# Shaping a helical minibinder against a peptidylprolyl isomerase

The starting design is a 67-residue minibinder with three helices. Its second helix lies across a largely aromatic pocket on the target, a peptidylprolyl isomerase, while its third rests against a neighbouring loop.

Target sequence: MATELKKEIIKEGNKTDKPQNGDTVTMEYTGWLFEEGEEKNRGKQFDSSVGRGDFETKIGVGRVIQGWDQGVPTMTLGERAVLTIPGKMAYGDRGFPGLIPPNATLIFEVELKGINNKRA

Starting binder: MREAVMRFVDEVMRRLERMGLSLQELRIAFYKVERMLVERGVPDELIEEAAERYSRFYERVKRRREQ

A model of the two together, with the target as the first chain:
């Protein structure tokens, strides 16, 4: 169980362009419940943008979970990373009924494909 | 109290549906609604009933977008 937000870079971005608060980011993502003992600690997949088109949102303004609002601005354009997000930075002690258990740690594999109109 | 809470939750769901939010944005919006109900002292039983309502709404939106 993670106690703080963790990021591991799988593919480096351009190392210069980072999202700022209020920017629209374009992302590809897949999210799993953290489950120690599973391959790469990835349990049940609860959401993914793959097959539905890339996900666009404003970052840093509370439109996504706190782990994203804090983690995604550390990425650079084109970066692919794994975010391990503790429950307190996700859906908290109640989770999301039928999908996310209480206090669940989440694992997201994410790729930053765009910042506003700029594309990787 | 129950009637007022459920009417409020239904109204929020209608508003969120009109906004065309992504699944991630819907989840956080409902998380924020739930926190507001907790802060107002709404009994847990009613919060759970509200959660079932928005969980079903969420699943309906998810199914629609997978088609």
């Amino acid at each position: 169980m993670a106690t703080e937000l963790k990021k591991e870079i799988i593919k480096e971005g351009n190392k210069t362009d980072k999202p700022q608060n209020g920017d629209t980011v374009t992302m590809e993502y897949t999210g799993w419940l953290f489950e120690e003992g599973e391959e790469k600690n990835r349990g049940k997949q609860f959401d993914s943008s793959v097959g539905r088109g890339d996900f666009e949102t404003k970052i840093g303004v509370g439109r996504v979970i706190q782990g994203w609002d804090q983690g995604v601005p550390t990425m650079t354009l084109g970066e692919r990373a794994v975010l391990t997000i503790p429950g307190k930075m996700a859906y908290g002690d109640r989770g999301f009924p039928g999908l996310i258990p209480p206090n669940a740690t989440l694992i997201f594999e994410v790729e930053l494909k765009g910042i506003n109109n700029k594309r990787a | 109290m129950r009637e007022a809470v459920m009417r409020f939750v239904d109204e929020v769901m209608r508003r969120l549906e009109r906004m065309g939010l992504s699944l991630q944005e819907l989840r956080i919006a409902f998380y924020k609604v739930e926190r507001m109900l907790v802060e107002r002292g709404v009994p847990d039983e009613l919060i759970e009933e509200a959660a079932e309502r928005y969980s079903r709404f969420y699943e309906r939106v998810k199914r629609r977008r997978e088609q």

The binder's Gln24 reaches into the pocket, and its Arg27 pairs with the target's Asp47. Farther along, the binder meets the target loop carrying Arg94, Phe96 and Pro97.

All structures and binding outcomes here are computer predictions, not measurements. Each candidate alters the working design, meaning the best so far, and is compared with it.

## The pocket and its rim

The first candidate combines L23W, Q24M and R65L. Gln24 sits against the target's Tyr29, Phe55 and Trp68, while Leu23 grazes target Asp47 and Arg52, and Arg65 grazes only Arg52. The set is predicted to impair binding. Met24 extends to target Val64 and Phe108, Trp23 leans on Asp47 and Arg52, and Leu65 makes no lasting contact. Extra packing is evidently not enough, though the responsible change is unclear.

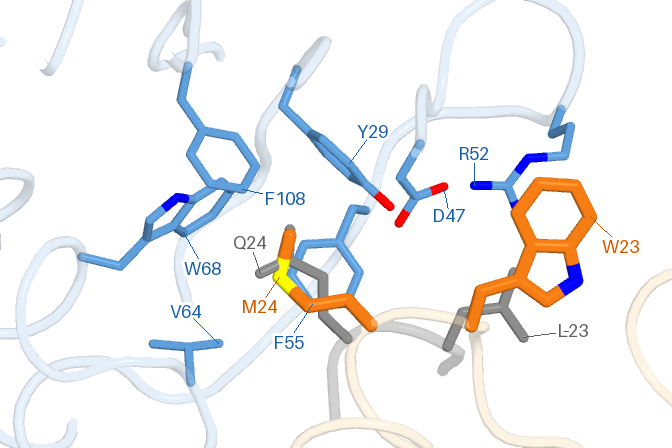
Q24M and L23W near target Asp47, Arg52, Phe55 and Trp68, with old side chains gray, new ones orange and target residues blue. Throughout, dashed lines are the polar contacts of just the one model drawn; the discussion ignores those that don't recur across predictions.

Next come Q24D, at the same pocket position, and E34P, which replaces a glutamate salt-bridged to target Arg94. Predicted binding is severely impaired, and no reliable pose emerges. Burying a charge among aromatic rings is probably costly, as is putting proline into a helix.

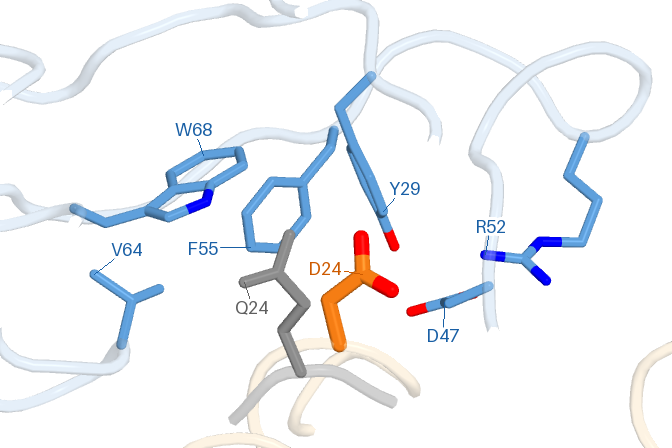
Q24D laid onto the earlier pose, near target Tyr29, Phe55 and Trp68.

E25R and R27S alter two polar contacts. Glu25 hydrogen-bonds to target Thr57 and lies against Arg63. Arg27, besides pairing with target Asp47, hydrogen-bonds to Tyr91 and touches Phe96. The pair is predicted to impair binding badly. The binder cannot be placed with confidence, plausibly because serine cannot reach Asp47 and Arg25 would bring positive charge near Arg63.

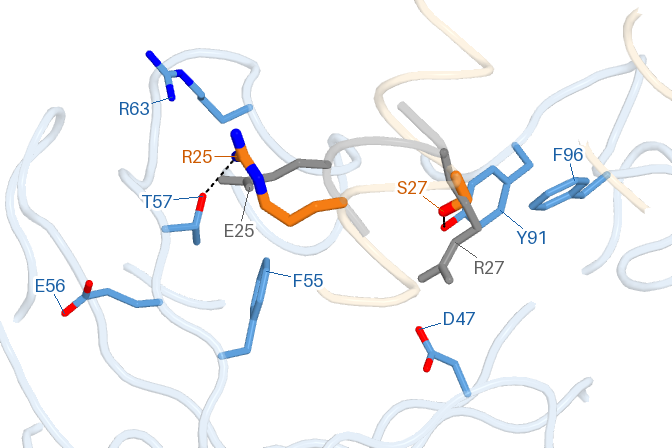
R27S and E25R, with target Asp47, Thr57, Arg63 and Tyr91.

## Along the second and third helices

On the third helix, I47Y replaces a residue that brushes target Arg94, and Y54Q replaces a ring resting on target Phe96 and Pro97. A large loss of binding is predicted, with no dependable pose. Crowding at 47 or lost nonpolar surface at 54 could be responsible.

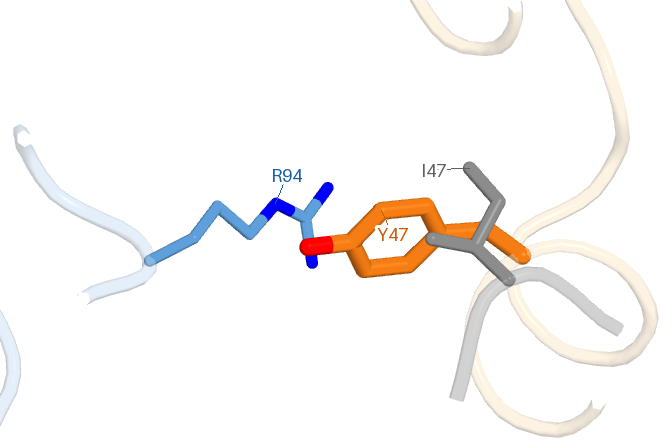
I47Y beside target Arg94.

Q24F and A51M enlarge the pocket glutamine and an alanine lying on target Pro97. Predicted binding stays about level, so neither is kept. Phe24 adds target Val64, Ile65 and Phe108 to its neighbours, and Met51 stays on Pro97. The pocket seems to accept a ring, although any benefit may be offset by the binder's Glu34 now lying near the like-charged target Asp93.

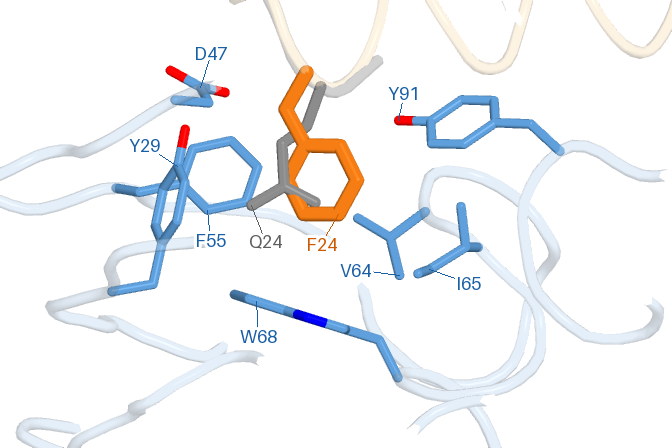
Q24F among target Tyr29, Phe55, Val64, Ile65 and Trp68.

R27K, I28Q and K32S all fall on the second helix. Arg27 holds target Asp47 and Tyr91, Ile28 covers target Arg63, Val64 and Ile65, and Lys32 hydrogen-bonds to the backbone of target Gly62. Together they are predicted to impair binding heavily, leaving the pose uncertain. Lysine lacks arginine's broad hydrogen-bonding head, glutamine is polar for this patch, and serine is short, so any of them may contribute.

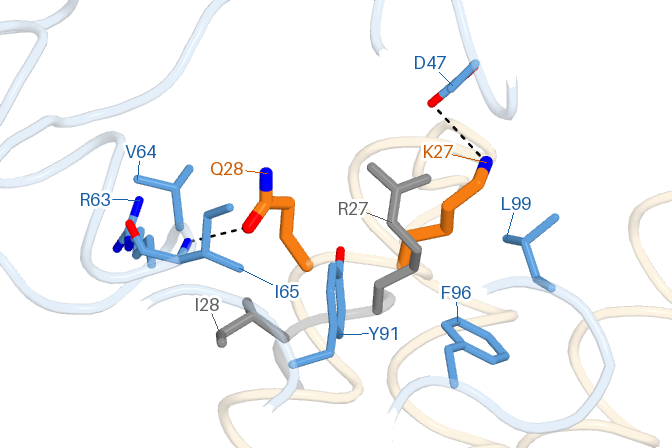
R27K and I28Q, with target Asp47, Val64, Ile65 and Tyr91.

## Around the target's Arg94

V38I and D44E each add one carbon near target Arg94, which Val38 skims and Asp44 holds in a salt bridge. This candidate is predicted to improve binding and becomes the working design. Ile38 still only skims Arg94, and Glu44 keeps the bridge. The longer acid may reach more comfortably, but the contacts show no clear cause.

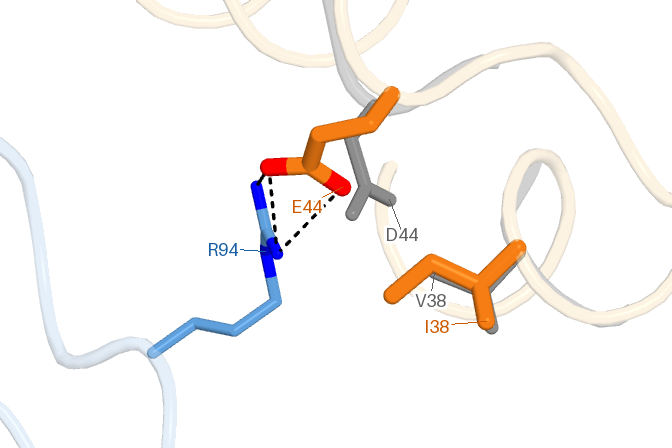
D44E and V38I around target Arg94.

E34D and E44D shorten both acids that pair with target Arg94. The prediction is essentially unchanged, and the glutamates stay. Asp34 retains its bridge, Asp44 loses contact, and the binder's Glu48 picks up the pairing. Nearby acids can apparently stand in for one another.

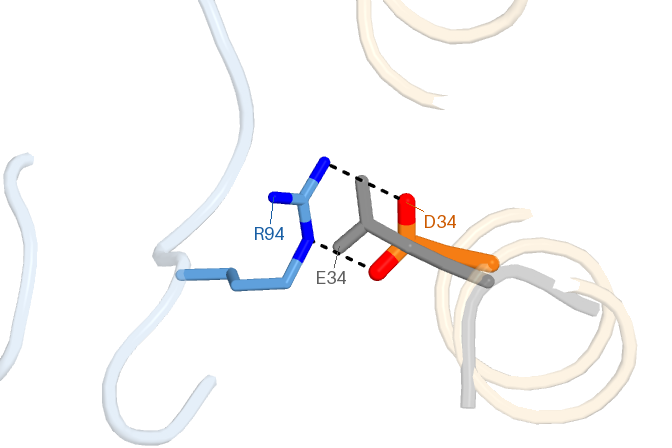
E34D next to target Arg94.

E25R returns, now with I47L and A51I. Glu25 contacts target Thr57 and Arg63, while Ile47 and Ala51 lightly touch target Arg94 and Pro97, respectively. The changes are predicted to impair binding sharply. The binder shifts: Arg25 lands on target Tyr91, Leu47 and Ile51 sit clear of the target, and Ser22, Gln24 and Arg27 each lose a contact. With both Arg25 candidates faring poorly, the charge reversal is a likely suspect.

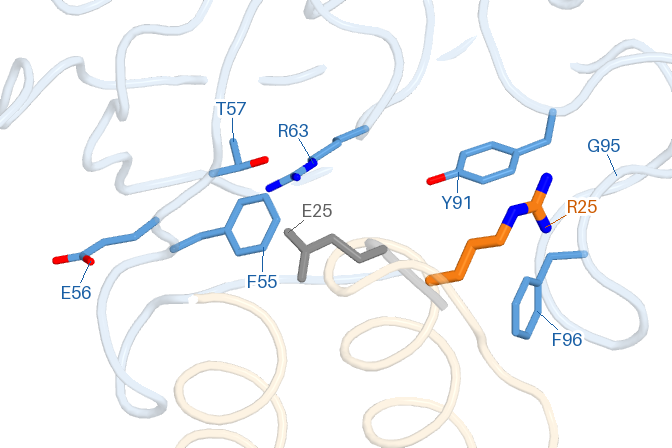
E25R, with target Thr57, Arg63 and Tyr91.

## The Phe96 loop and the pocket beside it

A51Q and Y58E put polar groups where Ala51 brushes target Pro97 and Tyr58 covers target Phe96 and Leu99. Predicted binding falls steeply. Gln51 rests on Pro97, but Glu58 hardly reaches Phe96, and the binder's Arg27 loses its hydrogen bond to Tyr91 while gaining contact with Leu99. An acid is probably a poor cover for this greasy patch.

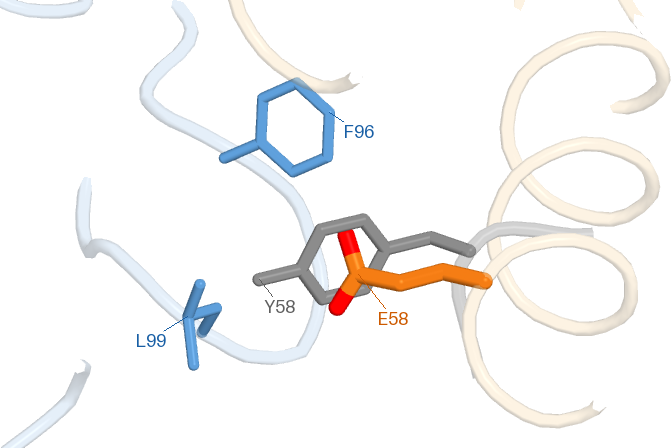
Y58E facing target Phe96 and Leu99.

F30W and Y58L exchange two rings that lie on target Phe96, with Tyr58 also reaching Leu99. These changes are predicted to impair binding greatly. Both new side chains touch Phe96, but Leu58 misses Leu99, which Arg27 again contacts. Position 58 may need tyrosine's size as well as its nonpolar surface, though Trp30 could share the blame.

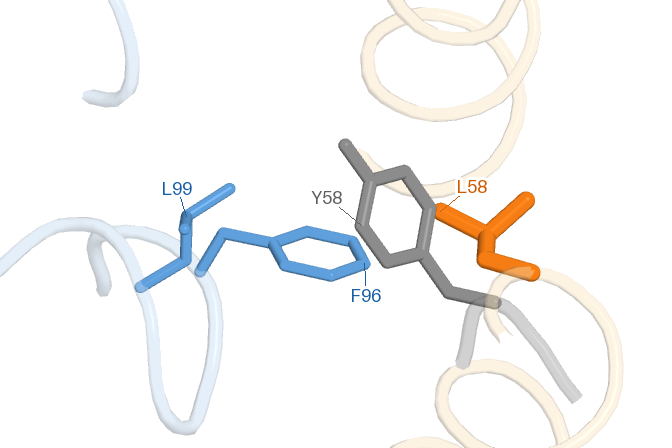
Y58L with target Phe96 and Leu99.

Another candidate joins Q24M, I28V and Y54I. Gln24 occupies the pocket, Ile28 covers target Arg63 through Ile65, and Tyr54 has no stable contact in the current working design. Binding is predicted to improve, and all three are carried forward. Met24 touches target Phe55, Val64, Trp68 and Phe108, Val28 keeps its predecessor's partners, and Ile54 meets Phe96. Better nonpolar fit is a plausible cause, and it suggests that the first candidate's trouble lay with Met24's companions.

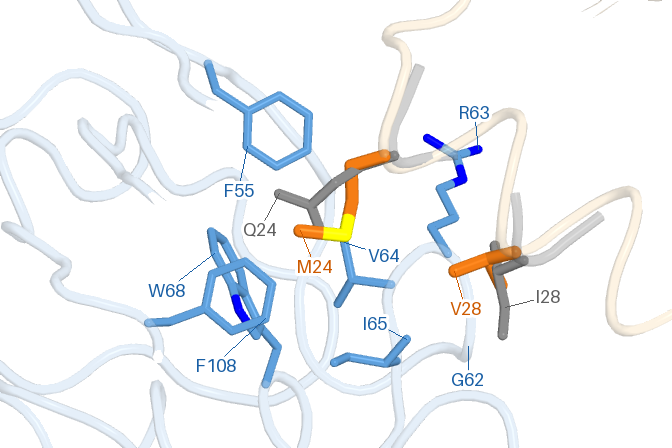
Q24M and I28V among target Phe55, Val64, Ile65, Trp68 and Phe108.

## The edges of the interface

M13S changes a first-helix residue with no regular target contact, and I47L changes one that grazes target Arg94. The pair is predicted to improve binding and joins the working design. Ser13 stays off the target and Leu47 still grazes Arg94, so the contacts leave the gain unexplained.

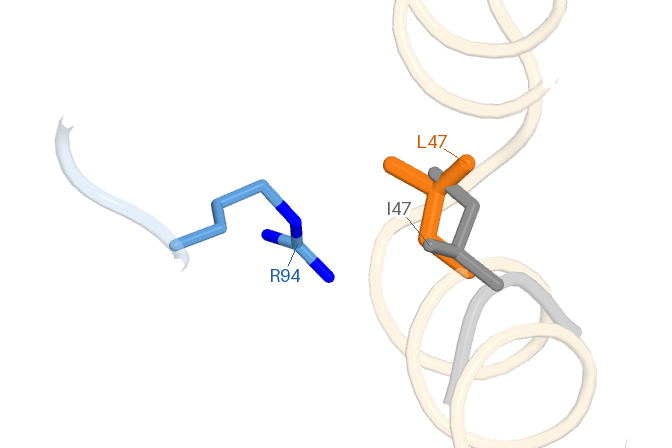
I47L near target Arg94.

R53K alters a residue away from the target, while S55A removes a hydroxyl that hydrogen-bonds to the backbone of target Pro97. Predicted binding hardly moves, and the pair is set aside. Lys53 makes no contact and Ala55 still rests on Pro97, so the hydrogen bond looks dispensable.

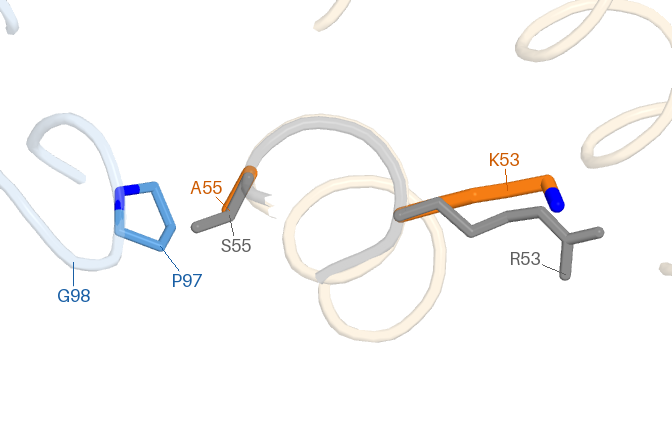
S55A and R53K, with target Pro97 and Gly98.

S55A appears again with M19E, L23Y and E48R. Ser55 bonds to target Pro97, Glu48 brushes target Arg94, and neither Met19 nor Leu23 holds a contact here. The prediction is for improved binding, so all four are adopted. Tyr23 now lies on target Arg52, Ala55 stays on Pro97, Arg48 brushes Arg94, and Glu19 remains clear. A ring against arginine may help, but its share cannot be separated.

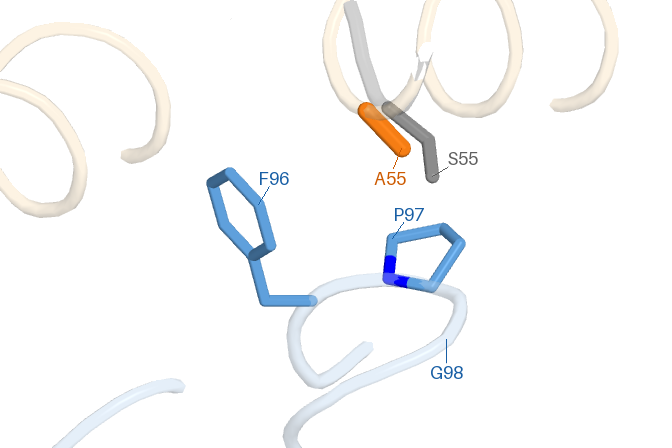
S55A beside target Phe96, Pro97 and Gly98.

## Across the main binding face

M24Q and Y58E replace the methionine filling the pocket and the tyrosine covering target Phe96 and Leu99. They are predicted to impair binding substantially. Gln24 misses target Tyr29 and Phe108, Glu58 misses Leu99, and Arg27 trades target Phe46 for Leu99. Thinner nonpolar packing at both sites probably accounts for it.

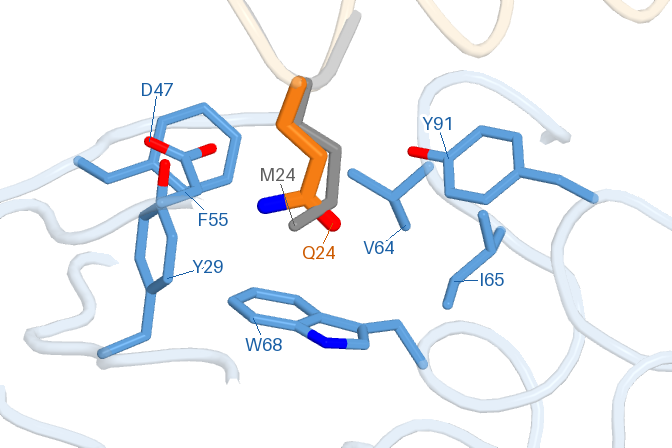
M24Q among target Tyr29, Phe55, Val64 and Trp68.

Y31N and I54L change residues resting on target Tyr91 and Phe96, respectively. The result is a predicted tie, and the working design stands. Asn31 hydrogen-bonds to the backbone of target Tyr91 and Gly95, but Leu54 leaves Phe96 and the binder's Arg35 loses a salt bridge to target Asp93. Gains and losses may simply cancel.

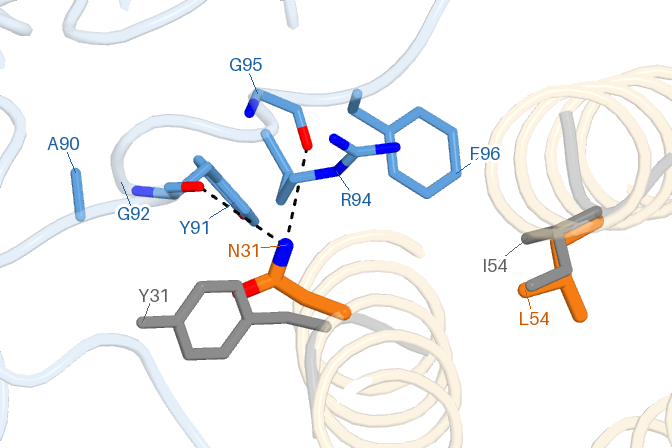
Y31N and I54L, with target Tyr91, Gly95 and Phe96.

Y23W and K32L replace the tyrosine on target Arg52 and the lysine bonded to the backbone of target Gly62. Binding is predicted to be strongly impaired. Trp23 touches target Asp47 and Arg52, while Leu32 only skims Gly62. Leucine's side chain cannot make the hydrogen bond, and tryptophan may crowd the rim, which would also fit the first candidate.

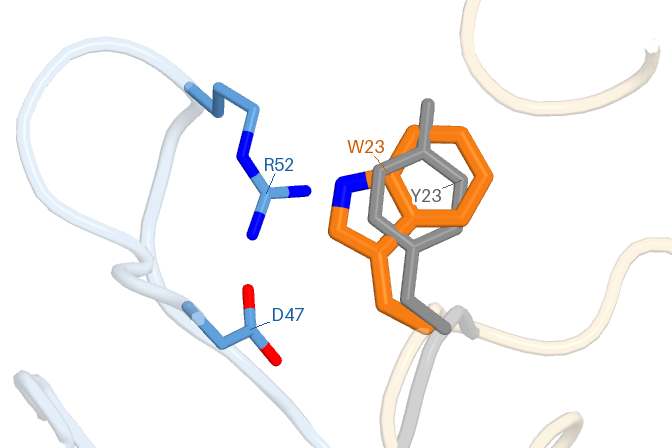
Y23W against target Asp47 and Arg52.

## What this target wants

The best design overall carries M13S, M19E, L23Y, Q24M, I28V, V38I, D44E, I47L, E48R, Y54I and S55A. It is predicted to bind far better than the start, with a confidently modelled interface.

Final binder: MREAVMRFVDEVSRRLEREGLSYMELRVAFYKVERMLIERGVPEELLREAAERIARFYERVKRRREQ

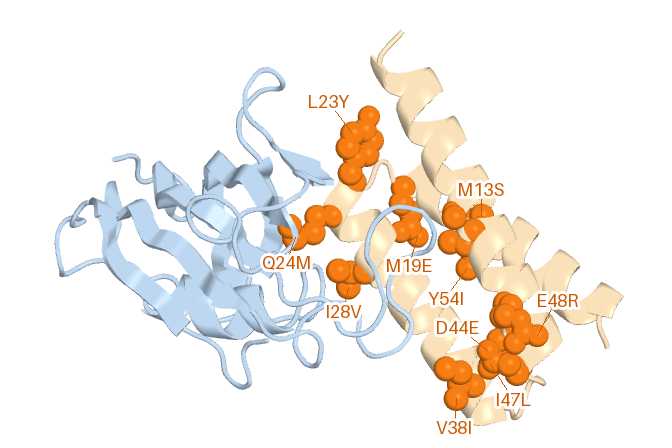
The final complex, with the target pale blue, the binder pale orange and side chains that differ from the start as orange spheres.

Because changes came in groups, these preferences are inferences. The predictions favor a nonpolar side chain such as methionine at binder position 24, filling the target's aromatic pocket, and valine or isoleucine at 28. Around that core, they favor Arg27 for target Asp47 and Tyr91, Glu25 for Thr57, Lys32 for the Gly62 backbone, and Tyr23 for Arg52.

Along the target loop, they favor acids at binder positions 34 and 44 to pair with Arg94. Binder Phe30, Ile54 and Tyr58 cover target Phe96, with the tyrosine also spanning Leu99, and alanines at 51 and 55 suffice against Pro97.

The predictions argue against an acid at binder position 24, arginine at 25, tryptophan at 23 and proline at 34, and against shortening Arg27, Lys32 or Tyr58.